Scientist: The target is primosomal replication protein N.
Target sequence: MNRLELVACIAERDALRYTPAGIPIVAVKLQHESEQSEAGMQRQVFLDISAIAAGTIAGRLNGAELGKPYRFSGFLARKNRNSKSLVLHIVDFD
Starting nanobody, numbered straight along the chain: QVQLVESGGGLVQVGGSLRLSCVVSGSVSIDDTWGWYRQAPGKRREMVADIDEDDNEGYAGSVKGRFTISRDNAKKTSYLQMNNVKPEDTGVYYCRLETKNSYWGQGTQVTVSS

Predicted structure:
């Protein structure tokens, strides 16, 4: 199982681009902030994560409001085979 | 010192083809993301195409189906094949190599004439 749900805002959005097959792609940087309970203690959590959407979801993401919180769902993968960086592949958001 | 040098620019007729090359010299990893950007007079520099370490290609909507990016790691070179060029393709084309740092070339002029 590789599924992630995250409430986050879109801090940055790259221009719409297309694969050779004509599939639209949108890349964003998501920002998340929450307070979490861990081992009986409250912890403030801040994170930035790169995310990418392809196909129909890319079109929706391209029109989404910057700075507005959305609930994203998807899966994690490496940016590419040579990268230690992670990317969230967005399957849906609302 | 790392240096990127574009070549292959020039005058091309509408509907024609042109191949741009960008060679990198110096000590730098080339198994990273290559990109081509362009800037027309009075406009912001815009992404045209990129290719990552896994050879995943991305294109701006205005050039998809007409332009192709590629690379040859043995020659430390990226290519932009421009087919079926249009007047709006006129501009200065820059290559970019993105590693932990971002490196840019000096640009090469492409002028599309009717």
């Amino acid at each position: 199982m590789n599924r992630l749900e995250l409430v986050a805002c879109i801090a940055e959005r790259d221009a719409l681009r297309y694969t050779p097959a004509g599939i639209p792609i949108v890349a964003v940087k998501l920002q998340h902030e929450s307070e979490q309970s861990e081992a009986g203690m409250q912890r403030q959590v801040f994170l930035d994560i790169s995310a990418i959407a392809a196909g129909t979801i890319a079109g929706r993401l391209n029109g989404a409001e910057l700075g507005k919180p959305y609930r994203f769902s998807g899966f994690l993968a490496r940016k590419n085979r040579n990268s230690k960086s992670l990317v969230l592949h967005i399957v849906d958001f609302d | 010192q790392v240096q990127l040098v574009e070549s292959g620019g020039g005058l091309v007729q509408v509907g024609g083809s042109l191949r741009l090359s960008c060679v990198v010299s110096g000590s730098v990893s080339i198994d990273d993301t290559w990109g081509w950007y362009r800037q027309a007079p009075g406009k912001r520099r815009e992404m045209v195409a990129d290719i990552d370490e896994d050879d995943n290609e991305g294109y701006a909507g205005s050039v998809k189906g007409r332009f192709t990016i590629s690379r040859d790691n043995a020659k430390k070179t990226s290519y932009l094949q421009m087919n079926n060029v249009k007047p709006e393709d006129t501009g200065v084309y820059y290559c970019r190599l993105e590693t932990k740092n971002s490196y840019w070339g000096q640009g090469t002029q492409v002028t599309v004439s009717s």
Every structure and every change in binding we discuss is computed, not measured. A basic question first: what does Thr33→Asp + Glu53→Gln + Asp54→Val do to predicted affinity for the target? Position 33 is in CDR1, the other two in CDR2. The starting design has no trustworthy modelled pose, so I can't say what the old residues touch.

Colleague: Raises it, by prediction, so all three edits carry forward. A believable pose now appears. Asp33 forms a salt bridge with the target's Lys79, Gln53 hydrogen-bonds to target Asn80 and to the backbone of target Asn82, and Val54 rests against target Asn80, Arg81 and Asn82. The opposite charges of Asp33 and Lys79 probably help, but the edits can't be ranked against each other.

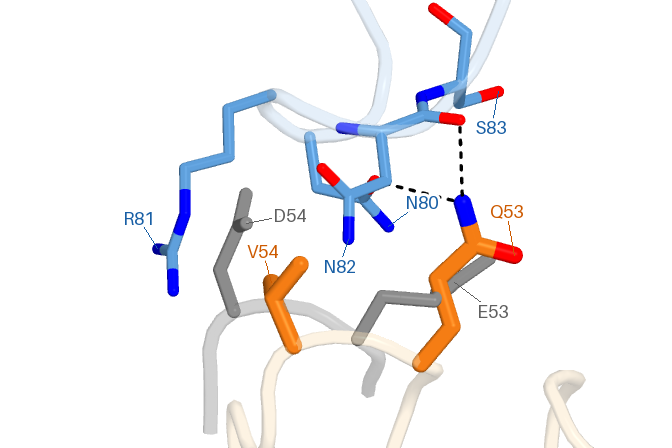
Close-up of Glu53→Gln + Asp54→Val, with old side chains gray, new ones orange, and target residues Asn80, Arg81, Asn82 and Ser83 blue. Throughout, dashed lines are the polar contacts of just the one model drawn; only those that persist from model to model count as bonds in the text.

Scientist: Is the Ser29→Asp + Glu98→Lys variant predicted to bind more tightly or more loosely than the current lead? Ser29 is in CDR1 and Glu98 in CDR3, and neither has a steady contact with the target.

Colleague: Neither; it is predicted to bind about as well, and the lead stays as it was. Asp29 and Lys98 don't reach the target steadily either, which likely explains why so little changes.

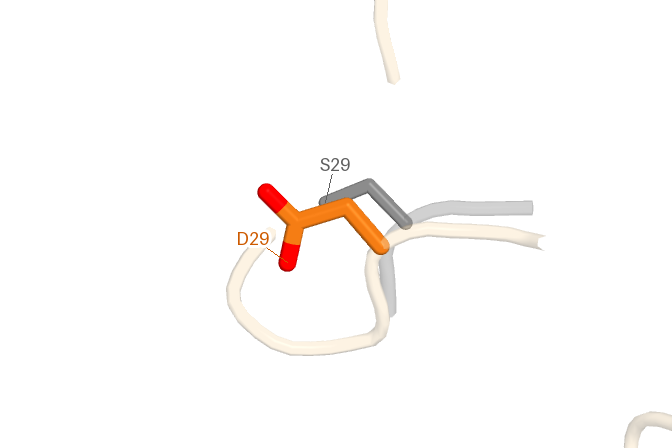
Close-up of Ser29→Asp, with no target residue close enough to be drawn.

Scientist: Does Ile30→Asp + Glu57→Pro + Gly58→His + Glu98→Lys help or hurt? Ile30 in CDR1 and Glu98 in CDR3 have no steady contact. In CDR2, Glu57 lies against target Pro20, and Gly58 only grazes target Arg17 and Tyr18.

Colleague: Helps, according to the model, and all four edits join the lead. His58 now hydrogen-bonds to target Arg17 and lies against Arg17, Tyr18, Thr19 and Ile25. Pro57 keeps the contact with Pro20, while Asp30 and Lys98 touch nothing steadily. Gln53 loses its contacts with target Asn82, so the gain comes despite a cost. The likeliest contributor is His58, since glycine has no side chain to offer there.

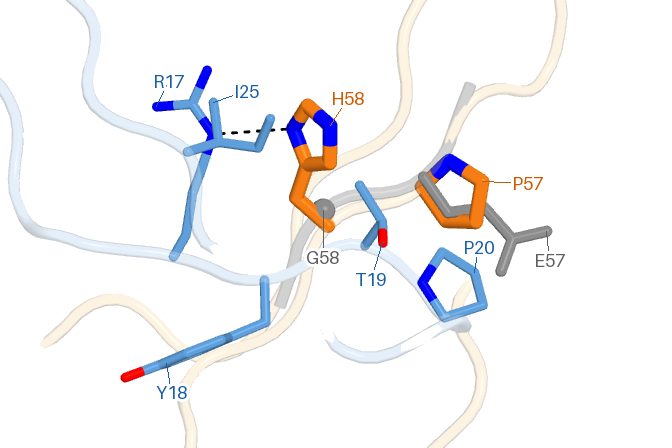
Close-up of Gly58→His + Glu57→Pro, with target residues Arg17, Tyr18, Thr19, Pro20 and Ile25.

Scientist: Does Asp50→Leu + Tyr59→Trp bring about stronger predicted binding than the current lead's? Both sit in CDR2. Asp50 makes a salt bridge with target Arg17, and the backbone of Tyr59 hydrogen-bonds to the backbone of target Tyr18.

Colleague: No, predicted binding weakens greatly, and the edits are dropped. The model finds no reliable placement, so there are no new contacts to read. Leucine has no charge to pair with Arg17, which may contribute, but Trp59 changes at the same time.

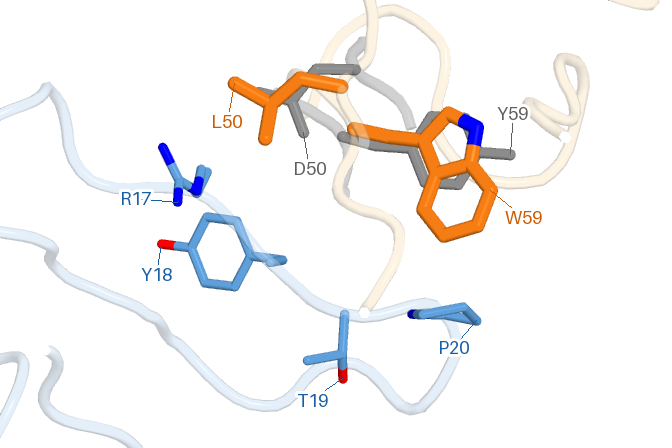
Close-up of Tyr59→Trp + Asp50→Leu, with target residues Arg17, Tyr18, Thr19 and Pro20.

Scientist: What does His58→Trp + Tyr59→Ser do to predicted affinity? His58 has the Arg17 hydrogen bond and its contacts with target Tyr18, Thr19 and Ile25; Tyr59 has the backbone bond to target Tyr18.

Colleague: Reduces it sharply, in the model's view, so neither edit is kept. The pose is lost again. Tryptophan is much larger than histidine and may not fit the same space, though Ser59 could equally be responsible.

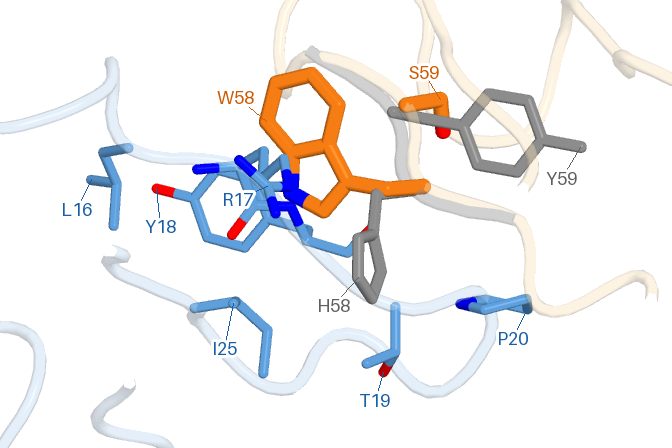
Close-up of His58→Trp + Tyr59→Ser, laid onto the earlier design's pose, with target residues Leu16, Arg17, Tyr18, Thr19, Pro20 and Ile25.

Scientist: Is the Gln53→Asn + His58→Tyr + Thr99→Ser + Ser102→Thr variant predicted to bind more tightly or more loosely than the current lead? Gln53 hydrogen-bonds to target Asn80, and His58 is placed as before. Thr99 and Ser102, both in CDR3, have no steady contact.

Colleague: More loosely, by prediction, and the lead is unchanged. Asn53 keeps the bond to Asn80. Tyr58 still lies against target Arg17, Thr19 and Ile25, but loses Tyr18 and the hydrogen bond to Arg17. Elsewhere, Asp52 loses a hydrogen bond to Asn80 and Val54 its contact with Arg81. The thinner contact at position 58 is a plausible cause, not an isolated one.

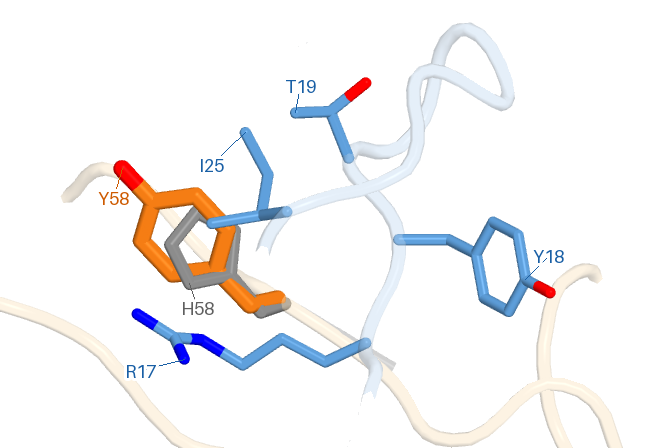
Close-up of His58→Tyr, with target residues Arg17, Tyr18, Thr19 and Ile25.

Scientist: Does Asp55→Gly + Ser102→Thr help or hurt? Asp55 is in CDR2 and Ser102 in CDR3, and neither steadily touches the target.

Colleague: Helps, the prediction says, and both edits carry forward. Gly55 and Thr102 make no steady contact themselves, but nearby Gln53 regains its hydrogen bond to the backbone of target Asn82 and its contact with that residue. Glycine is small and flexible, which may let the loop settle better.

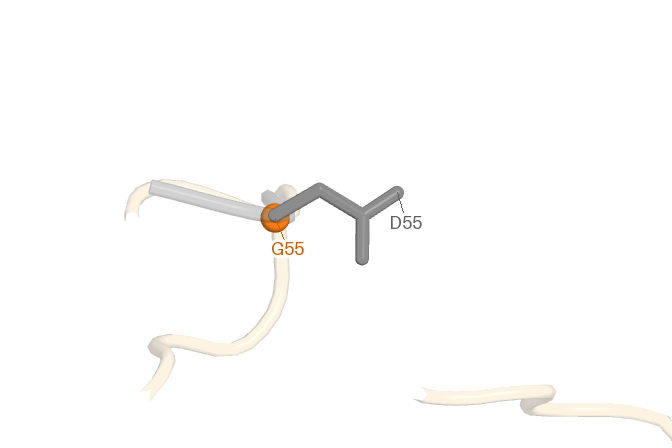
Close-up of Asp55→Gly, with no target residue close enough to be drawn.

Scientist: Does Asp31→Ser + His58→Phe bring about stronger predicted binding? Asp31, in CDR1, has a salt bridge with target Lys79 and a hydrogen bond to target Ser83. His58 lies against target Arg17, Tyr18, Thr19 and Ile25.

Colleague: No, predicted binding weakens, and the lead stands. Ser31 has no steady contact, Phe58 no longer reaches Tyr18, and Asp52 loses its hydrogen bond to target Asn80. Serine carries no charge to pair with Lys79, so that loss probably matters, but Phe58 may share the blame.

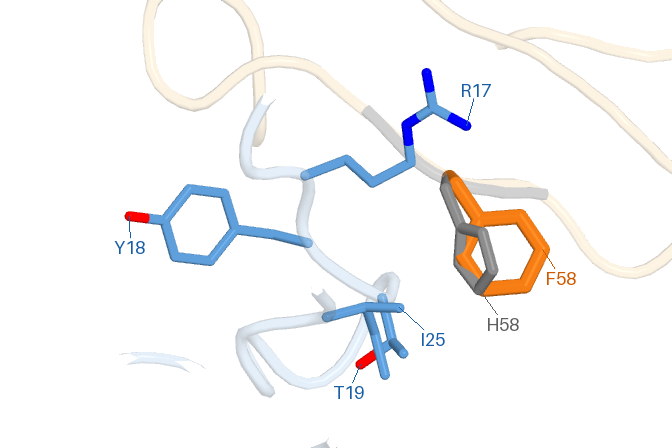
Close-up of His58→Phe, with target residues Arg17, Tyr18, Thr19 and Ile25.

Scientist: What does Gln53→His + Pro57→Phe do to predicted affinity? Gln53 bonds to target Asn80 and to the backbone of Asn82, and Pro57 lies against target Pro20.

Colleague: Reduces it greatly, by the model's estimate, and both edits are set aside. No dependable pose remains. Phenylalanine is bulkier than proline and may crowd the Pro20 contact, but His53 is just as open to suspicion.

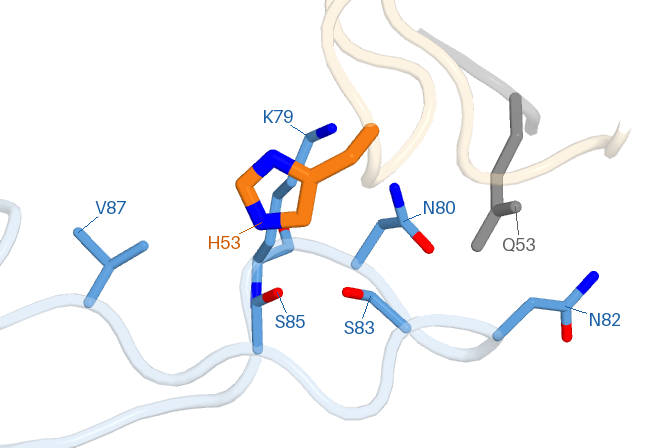
Close-up of Gln53→His, laid onto the earlier design's pose, with target residues Lys79, Asn80, Asn82, Ser83, Ser85 and Val87.

Scientist: Is the Asp33→Asn + Asp50→Thr + Asp52→Phe + Pro57→Lys variant expected to bind more tightly or more loosely? The old residues pair Asp33 with target Lys79 and Asp50 with target Arg17, hydrogen-bond Asp52 to target Asn80, and rest Pro57 on target Pro20.

Colleague: Far more loosely, by prediction, so the lead stays put. The pose dissolves. The variant removes three negative charges and adds a positive one, facing a target site that holds Arg17, Lys79 and Arg81. That is a reasonable explanation for the set, not for any one edit.

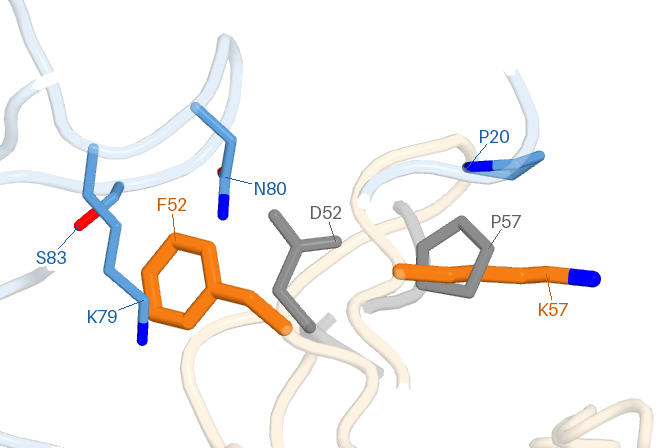
Close-up of Asp52→Phe + Pro57→Lys, laid onto the earlier design's pose, with target residues Pro20, Lys79, Asn80 and Ser83.

Scientist: Does Asp31→Ser + Val54→Glu + Pro57→Phe + Tyr59→Trp help or hurt? Asp31 holds target Lys79 and Ser83, Val54 rests on target Asn80, Arg81 and Asn82, Pro57 on target Pro20, and Tyr59 has its backbone bond to target Tyr18.

Colleague: Hurts badly, as modelled, and nothing is carried over. There is no trusted pose to compare. Losing the charge opposite Lys79 may contribute, but four simultaneous edits can't be untangled.

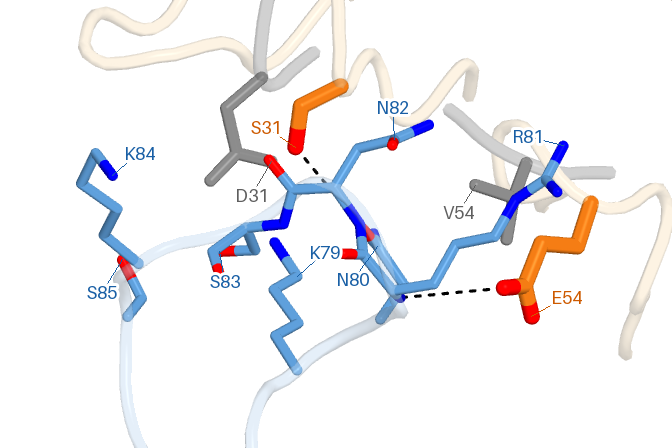
Close-up of Val54→Glu + Asp31→Ser, with target residues Lys79, Asn80, Arg81, Asn82, Ser83, Lys84 and Ser85.

Scientist: Does Asp33→Asn + Asp50→Tyr + Asp52→Glu bring about stronger predicted binding? These aspartates still face target Lys79, Arg17 and Asn80, respectively.

Colleague: No, predicted binding weakens severely, and the lead is untouched. The pose is lost once more. Asn33 and Tyr50 can't supply the charges that paired with Lys79 and Arg17, a likely factor. Glu52 keeps its charge, so its part is unclear.

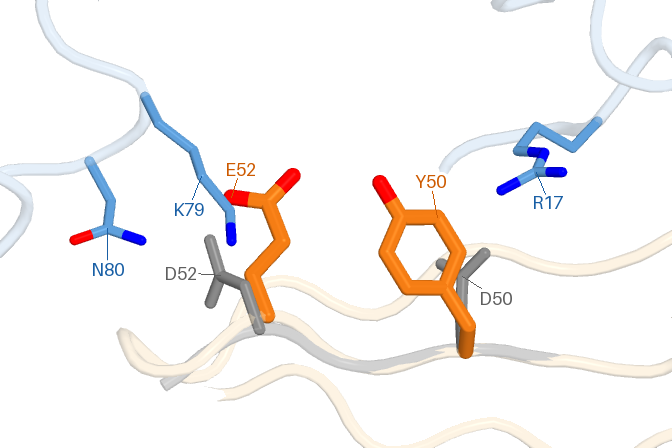
Close-up of Asp50→Tyr + Asp52→Glu, laid onto the earlier design's pose, with target residues Arg17, Lys79 and Asn80.

Scientist: What does Asp31→Asn + Asp50→Gly do to predicted affinity? Asp31 has its salt bridge with target Lys79 and bond to target Ser83; Asp50 has its salt bridge with target Arg17.

Colleague: Reduces it greatly, in the prediction, and both edits are dropped. Asn31 keeps the bond to Ser83 but not the salt bridge, Gly50 touches nothing steadily, and His58 loses target Tyr18 and Ile25. Two salt bridges vanish together, which probably accounts for much of the drop.

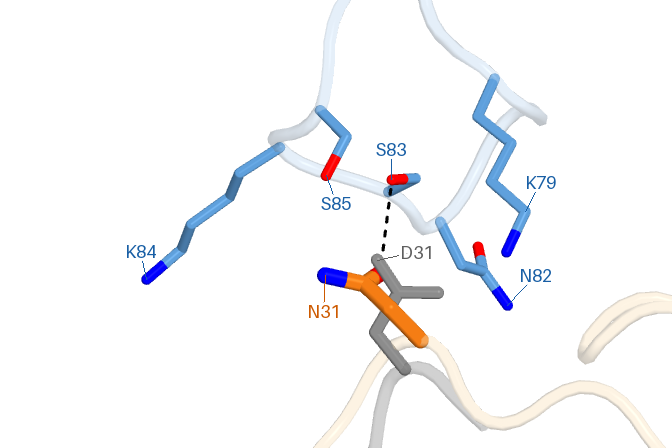
Close-up of Asp31→Asn, with target residues Lys79, Asn82, Ser83, Lys84 and Ser85.

Scientist: Is the Asp50→Arg + Tyr59→Ser variant predicted to bind more tightly or more loosely than the current lead? The old contacts are again the Arg17 salt bridge and the backbone bond to target Tyr18.

Colleague: Much more loosely, by prediction, and the lead remains. No reliable pose survives. Arg50 would set a positive charge near the target's own Arg17, and like charges repel, though Ser59 may matter too.

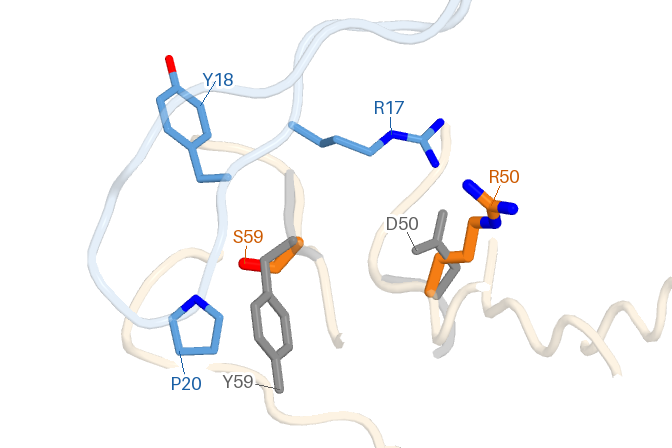
Close-up of Asp50→Arg + Tyr59→Ser, laid onto the earlier design's pose, with target residues Arg17, Tyr18 and Pro20.

Scientist: Does Asp50→Glu + Tyr59→Asn help or hurt? The same two contacts are at stake, but Glu50 keeps the negative charge.

Colleague: Hurts a great deal, the model predicts, so neither edit is kept. The pose is gone, and the old contacts don't explain why: glutamate could still pair with Arg17, and any residue at 59 has a backbone.

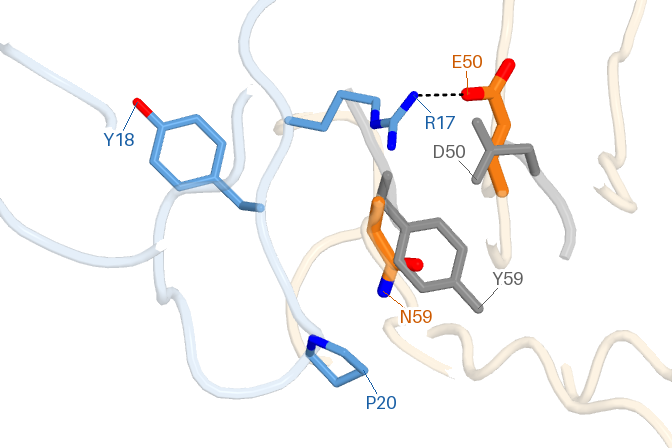
Close-up of Tyr59→Asn + Asp50→Glu, with target residues Arg17, Tyr18 and Pro20.

Scientist: Does Trp34→Met + Asp50→Pro bring about stronger predicted binding? Trp34, in CDR1, has no steady target contact, and Asp50 still has its salt bridge with target Arg17.

Colleague: Yes, stronger binding is predicted, and both edits join the lead. Pro50 gives up the salt bridge but rests against Arg17, and His58 regains its hydrogen bond to that same residue, which may offset the lost charge. Met34 makes no steady contact, so its share is unknown.

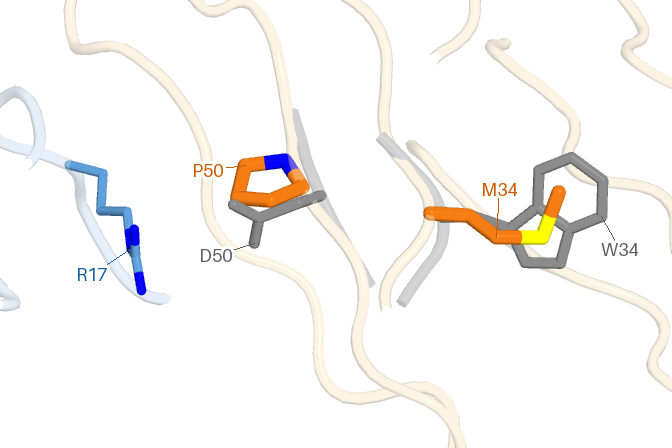
Close-up of Asp50→Pro + Trp34→Met, with target residue Arg17.

Scientist: What does Met34→Phe + Pro57→Glu do to predicted affinity? Met34 has no steady contact, and Pro57 lies against target Pro20.

Colleague: Reduces it drastically, by prediction, and the lead holds. The pose disappears. The contacts don't say why: Glu57 sat against Pro20 in an earlier lead, and position 34 doesn't touch the target.

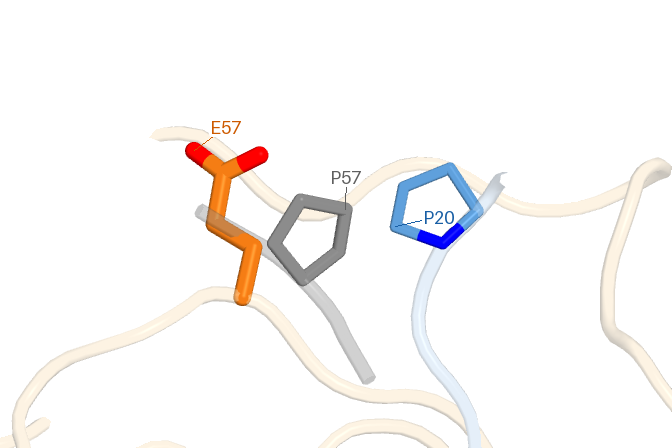
Close-up of Pro57→Glu, with target residue Pro20.

Scientist: Which design is the best overall, then?

Colleague: The one with Met34 and Pro50, predicted to bind far better than the start.
Best design: QVQLVESGGGLVQVGGSLRLSCVVSGSVSDDDDMGWYRQAPGKRREMVAPIDQVGNPHYAGSVKGRFTISRDNAKKTSYLQMNNVKPEDTGVYYCRLKTKNTYWGQGTQVTVSS

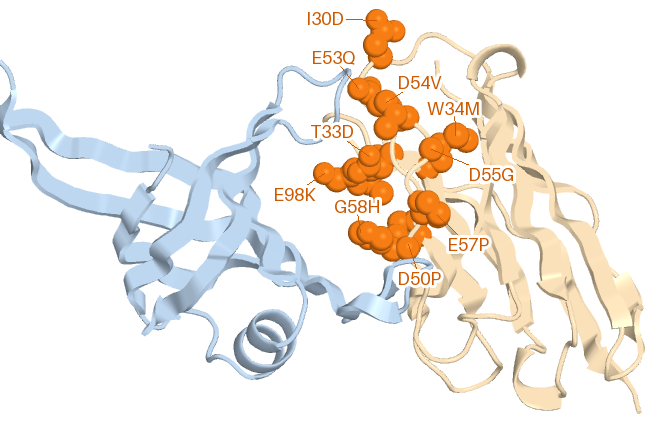
The whole final complex, target pale blue and binder pale orange, with side chains that differ from the start as orange spheres.

Scientist: So what does this target want from a binder?

Colleague: The predictions favor negative charge in CDR1: Asp31 and Asp33 both pair with target Lys79, and every variant that neutralizes either one is predicted to be weaker, always alongside other edits. In CDR2, they favor a polar Gln53 for target Asn80 and Asn82, a small nonpolar Val54 beside Asn80 to Asn82, and Asp52 bonding to Asn80.

Position 58 wants a side chain that can both hydrogen-bond to target Arg17 and lie against its neighbors. Histidine does this; Trp, Tyr and Phe all appear in weaker variants. Pro57 suits target Pro20, while Phe, Lys and Glu there come with large predicted losses, again never alone. Tyr59 is best left as it is, though its backbone bond doesn't explain why.

Position 50 is the caution. Six replacements for Asp50 accompany large losses, yet proline arrives with a gain, so a charge opposite Arg17 isn't essential. What the predictions advise against is stripping several aspartates at once, or adding bulk at 57 or 58.